Q: The target is a bacterial LAGLIDADG homing endonuclease domain-containing protein: MAAYKVTRQLSTAEAAYIAGLVDGEGSVTLTRKHRNENRHLGLTISSTEMQLLQFVVDAAGVGKISNKKASKPNHSHSYAYGVYNRQALQLIEQIYPHLLSYKAERCALVLCDYLRLTPRNGKYTSEMIEERKRFECQFLSIKP

The starting design is an 83-residue minibinder: MTPEEVAAALVAARSDEEVERILAQVAGASFEELARLLDELERHRRHLPRRQIMIGLMRIERHLSLDERRRLRERAEEVLRPQ

Structure prediction before any mutation:
């Protein structure tokens, strides 16, 4: 069950390679479906090369590949790898030392605060709600 | 400031702005000095502005080699991430 699996322990070579893919074609995000929800952590990688994304799935042992519709008729189909929440955080733990882009700062933020500010029971104090808002604002301000 | 003095100042810091000011004073520090700073922070085990320290270190690591940056980040994760 993907939701209950832990991320595999990556070799240094695997971690560095995935970090390169994330730096080049990936995103580390906080997203929500509804305005009244807290944002949740995601890591995605887009590619027209299925083999790159399949490598990430095999190495990490978590996450899924989806199809993306081509934006123009003569462009190749692209695919997206996605992993979320605690599984994403576990992957981020391993690739973070190798990241070179602004995404490294986003990763540092979530490594420090995401779990503390995302209780499993969903119960937030008023103080925690305010802390979470500041955390999300800080995360979203980190751009190239 | 010495690594010990920087660590003491960070332990006492009360705002993100203060942390930024303190870390700006060690911009350009060697890998060894920054590693020593992290060793000092590990000894204190008090409330630390962990997130801002991690981010601030990344912002001043640009002069380090890629290997030194990787090693610094690995050490910072050990010291600054919540247990």

Where do they meet?

A: Binder helices 4 and 5 cover a mostly helical target patch, where Tyr96, Pro97, Ala108, Leu109, Leu111 and Cys112 lie among acidic Glu93, Glu105 and Asp113. Every residue numbered above 83 is the target's. Structures and outcomes alike are computed, not measured in an assay.

Q: Each step changes the best design so far, the parent. Would the binder bind better or worse with valine in place of Leu66?

A: Worse, the prediction says. Leu66, on helix 5, only grazes target Leu100. The variant cannot be placed reliably, so contacts offer no explanation.

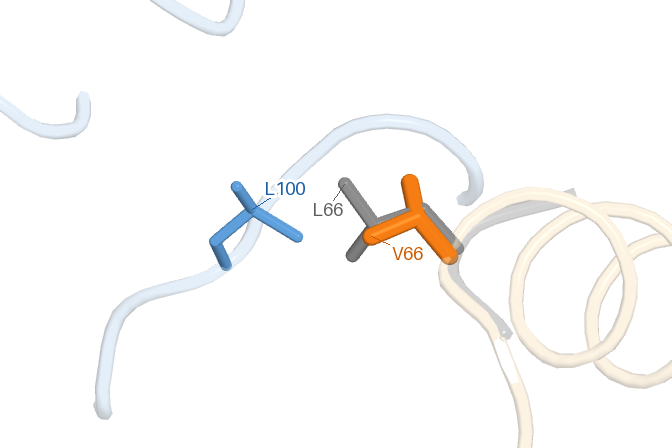
Valine in place of Leu66, overlaid on the parent's pose near target Leu100, with the old side chain gray, the new orange and the target blue. Here and below, any dashes link polar atoms that lie close in one sampled model; the text goes by what most predictions agree on, which may be fewer bonds.

Q: Is leucine in place of Glu77 likely to harm binding?

A: No, it is predicted to help greatly, and is kept. On helix 5, glutamate rests against target Tyr96, while leucine also reaches Leu111. A nonpolar side chain probably suits these hydrophobic neighbours better.

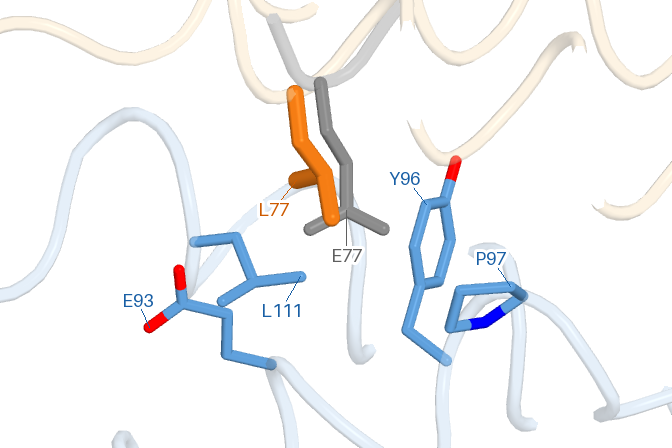
Leucine in place of Glu77, with target Tyr96 and Leu111.

Q: Which way does binding move with leucine in place of Ile55 and tyrosine in place of Met58?

A: Downward, as modelled. On helix 4, position 55 keeps target Leu109 but loses Glu105, and position 58 loses Tyr96 and Ala108. The ring may fit poorly, but either change could be responsible.

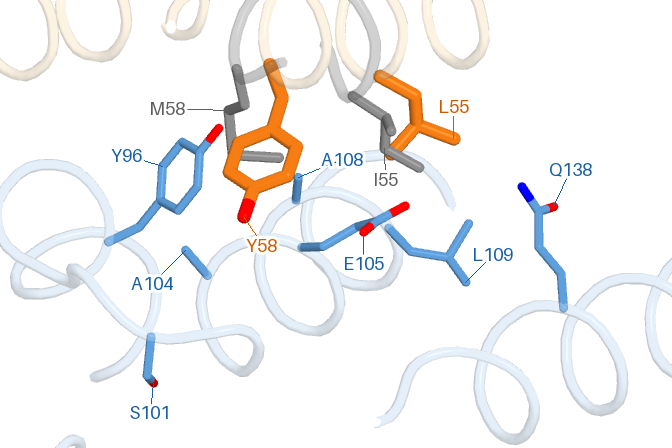
Leucine in place of Ile55 and tyrosine in place of Met58, with target Tyr96, Glu105 and Leu109.

Q: Is phenylalanine in place of Leu66 harmful or helpful?

A: Neither, by prediction, so leucine stays. The ring settles against target Leu100, which leucine only brushes, without evident benefit.

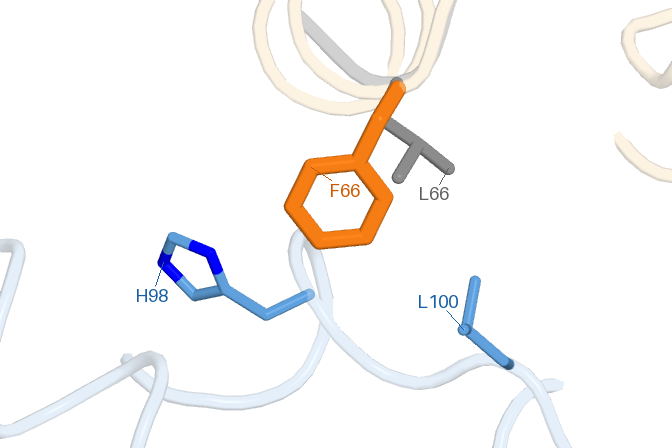
Phenylalanine in place of Leu66, with target His98 and Leu100.

Q: Which binds more strongly, the parent or a variant with arginine in place of Met58?

A: The parent is predicted to. Arginine hydrogen-bonds to the target's Leu99 backbone but leaves Glu105 and Ala108, and binder Arg73 shifts a backbone bond from Tyr96 to Pro97. Charge may be unwelcome on this partly nonpolar surface.

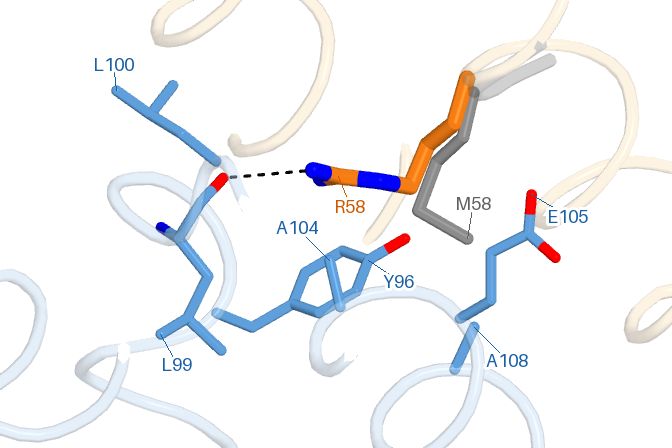
Arginine in place of Met58, with target Tyr96, Leu99 and Ala104.

Q: Is binding better or worse with phenylalanine in place of Ile55 plus arginine in place of Met58?

A: Far worse, as computed. Position 55 trades target Glu105 and Leu109 for Ile142. Arg58 forms a salt bridge with Glu105, which seemingly cannot offset the lost packing, including methionine's against Tyr96 and Ala108.

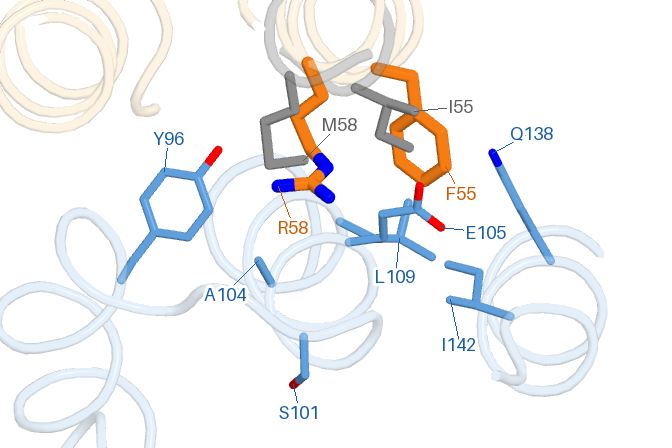
Phenylalanine in place of Ile55 and arginine in place of Met58, with target Glu105 and Ile142.

Q: Is asparagine in place of Leu77 likely to hurt?

A: Yes, the predicted harm is large. Short, polar asparagine only skims target Glu93 and Leu111, giving up leucine's apparently valuable packing against Tyr96 and Leu111.

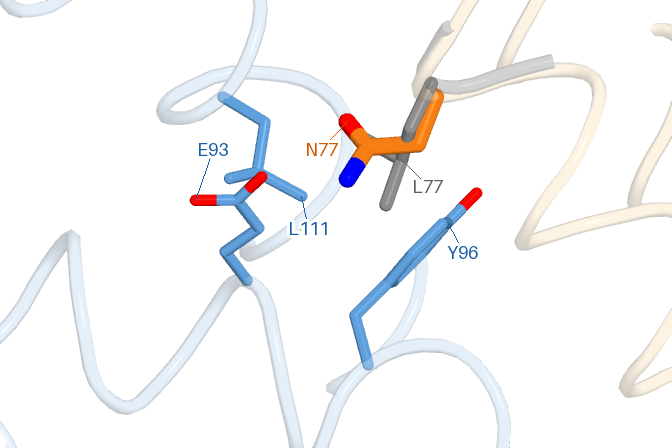
Asparagine in place of Leu77, with target Glu93, Tyr96 and Leu111.

Q: Where does binding go with methionine in place of Val26 and valine in place of Met58?

A: Upward in the prediction, and both carry forward. Position 26, on helix 2, has no lasting target contact either way. Val58 keeps Tyr96 and Glu105 but releases Ala104 and Ala108, while binder Arg59 gains packing against Glu105, and Leu66 against Leu100. A smaller side chain may let its neighbours settle closer, though neither change is tested alone.

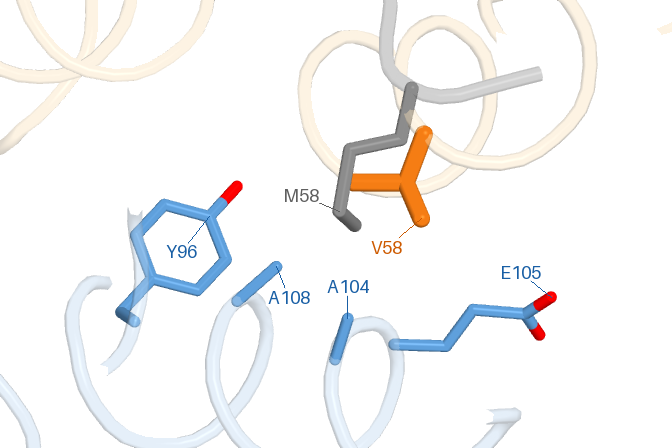
Valine in place of Met58, with target Tyr96 and Glu105.

Q: Are tyrosine in place of Arg51 and glutamate in place of Arg73 harmful or helpful?

A: Very harmful together, as modelled. On helix 4, Tyr51 replaces a salt bridge to target Asp113 with a hydrogen bond. On helix 5, Glu73 loses arginine's hydrogen bonds to the Tyr96 and Leu99 backbone. Glutamate cannot donate such bonds, a plausible cause, although the two changes cannot be separated.

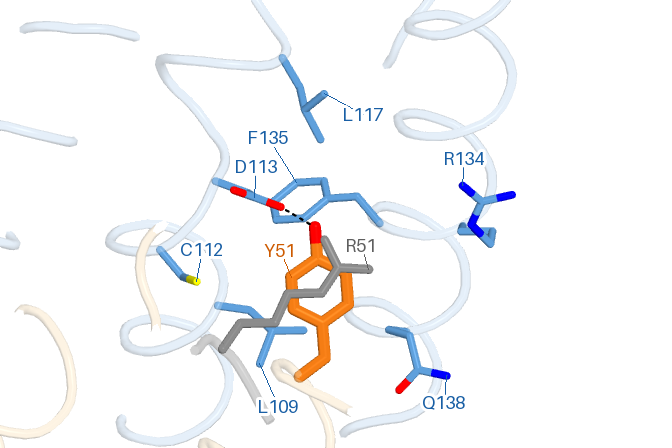
Tyrosine in place of Arg51, with target Asp113, Phe135 and Gln138.

Q: How does leucine in place of Arg73 rank against the parent?

A: The parent is predicted to bind far more strongly. Leucine lies against target Tyr96 and Leu111 but loses Pro97 and both backbone bonds. Hydrophobic contact seems a poor substitute here.

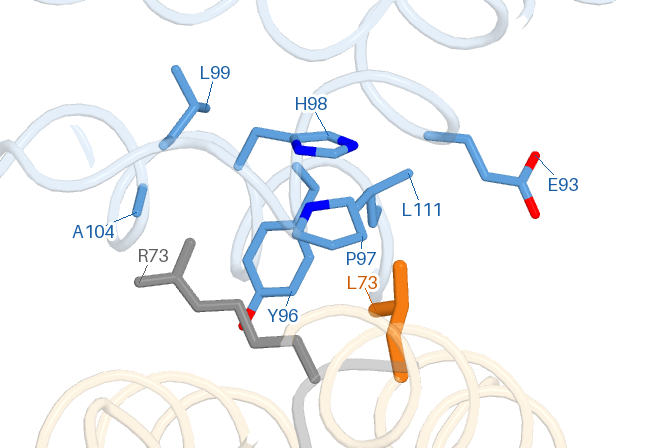
Leucine in place of Arg73, with target Tyr96, Leu99 and Leu111.

Q: With glutamate in place of Val58, would the binder bind better or worse?

A: Far worse, by prediction. Glutamate hydrogen-bonds to target Tyr96 and adds contact with Ala104, but sits against Glu105. Like charges and the cost of shedding water probably outweigh those gains.

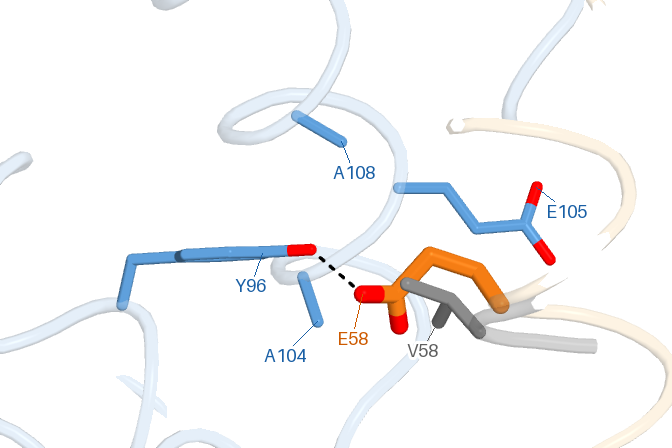
Glutamate in place of Val58, with target Tyr96, Ala104 and Glu105.

Q: Is tyrosine in place of Arg73 likely to be harmful?

A: Yes, a large loss is expected. Tyrosine contacts target Tyr96, Pro97 and Leu111 and bonds to the Glu93 backbone, but the bonds to Tyr96 and Leu99 vanish again. Those particular partners appear to matter.

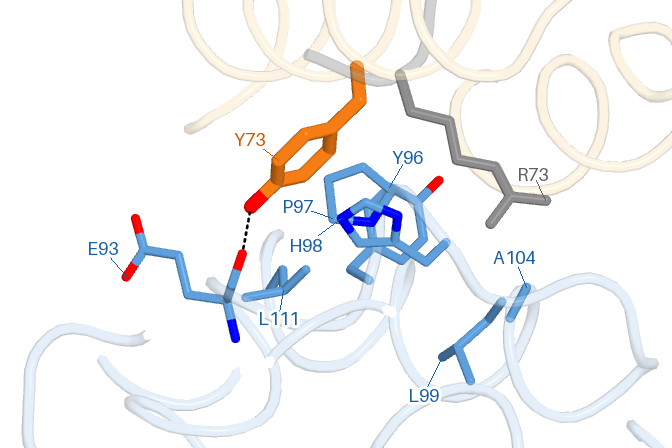
Tyrosine in place of Arg73, with target Glu93, Tyr96 and Leu99.

Q: Which direction does binding take with alanine in place of Arg51?

A: Upward, as computed, making this the parent. Alanine keeps target Leu109 and Cys112 while giving up the Asp113 salt bridge and a hydrogen bond to Gln138. Arg51 also lies near target Arg116, so relief from repulsion may explain the gain.

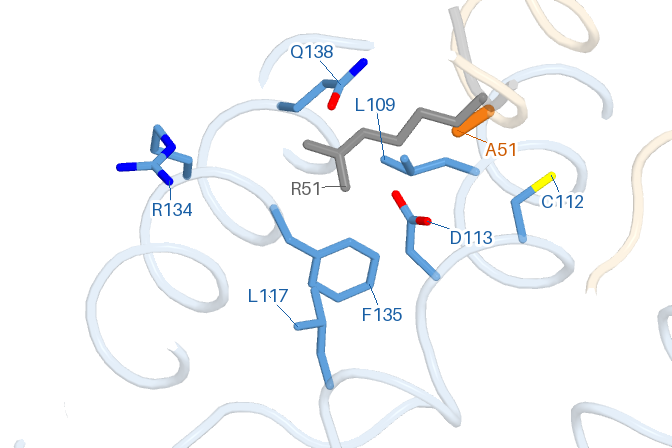
Alanine in place of Arg51, with target Leu109, Cys112 and Asp113.

Q: Does arginine in place of Ile55 harm or help?

A: Neither, in the prediction, so isoleucine stays. Arginine adds a salt bridge to target Glu105 and reaches Leu109 and Ile142, while binder Ala51 loses Leu109. The added contacts bring no clear advantage.

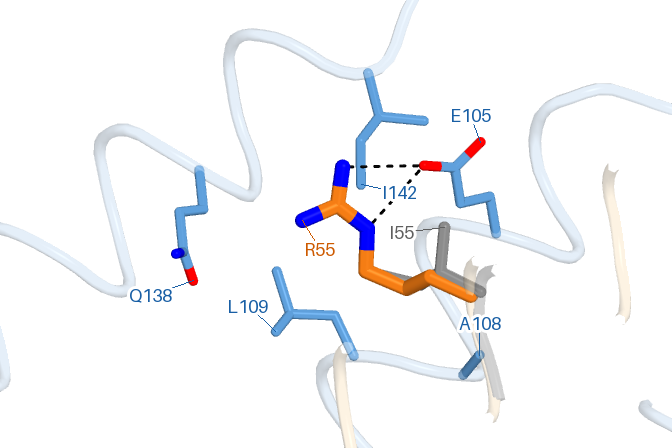
Arginine in place of Ile55, with target Glu105, Leu109 and Ile142.

Q: Which binds more strongly, the parent or a variant with glutamate in place of Asp16?

A: They are predicted to be equivalent, and aspartate stays. From helix 2, either acid scarcely reaches target Gln138, so the extra length probably matters little.

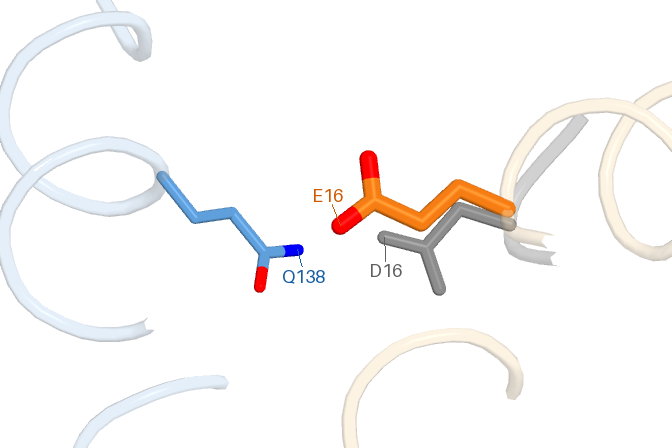
Glutamate in place of Asp16, with target Gln138.

Q: Is binding better or worse with phenylalanine in place of Leu77 and isoleucine in place of Pro82?

A: Far worse, as modelled. Phe77 keeps target Leu111 but trades Tyr96 for Glu93. In the binder's tail, position 82 leaves Cys112, and Arg81 loses its Glu93 packing and Leu111 backbone bond. Either the bulky ring or the loss of proline's rigidity could be responsible.

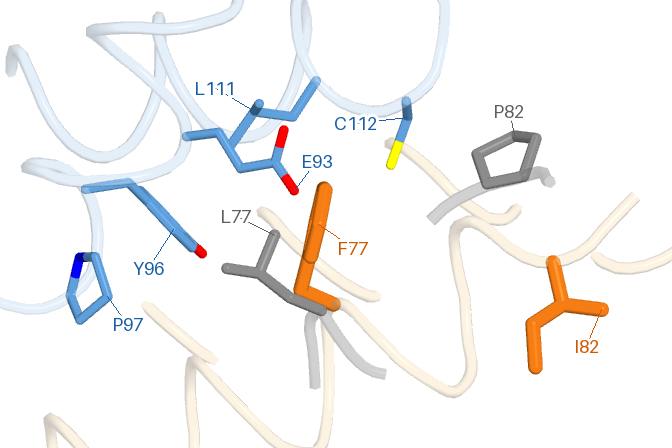
Phenylalanine in place of Leu77 and isoleucine in place of Pro82, with target Tyr96, Leu111 and Cys112.

Q: Which design comes out best?

A: The one carrying Met26, Ala51, Val58 and Leu77, predicted to bind far better than the start: MTPEEVAAALVAARSDEEVERILAQMAGASFEELARLLDELERHRRHLPRAQIMIGLVRIERHLSLDERRRLRERALEVLRPQ

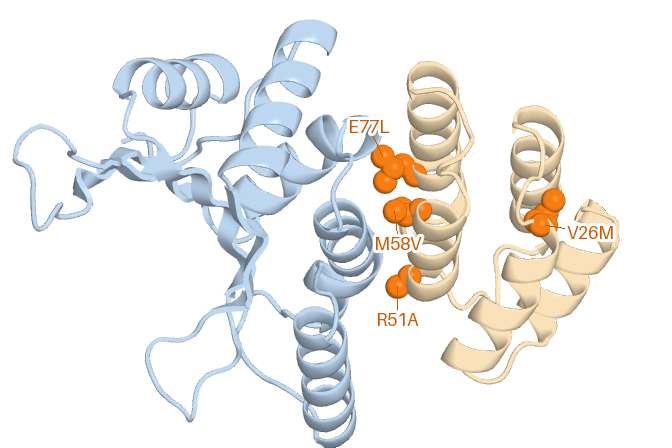
The final complex, with the target pale blue, the binder pale orange and side chains that differ from the start as orange spheres.

Q: What does this target want from a binder?

A: The predictions favor nonpolar packing around target Tyr96, supplied by binder Met54, Val58 and Leu77, together with Arg73 bonding to the Tyr96 and Leu99 backbone. They prefer leucine at 77, alanine over arginine at 51 and, apparently, a compact uncharged side chain at 58. Binder Arg59 and Arg81 add salt bridges to target Glu105 and Glu93, though they, like Met54, go untested.

The predictions argue against replacing Arg73, putting charge at 58, making 77 polar or shortening Leu66 to valine. Aromatic rings at 58 and 77 are also suspect, but appear only in paired changes. Extra contacts alone, as at 55 or 66, promise no gain.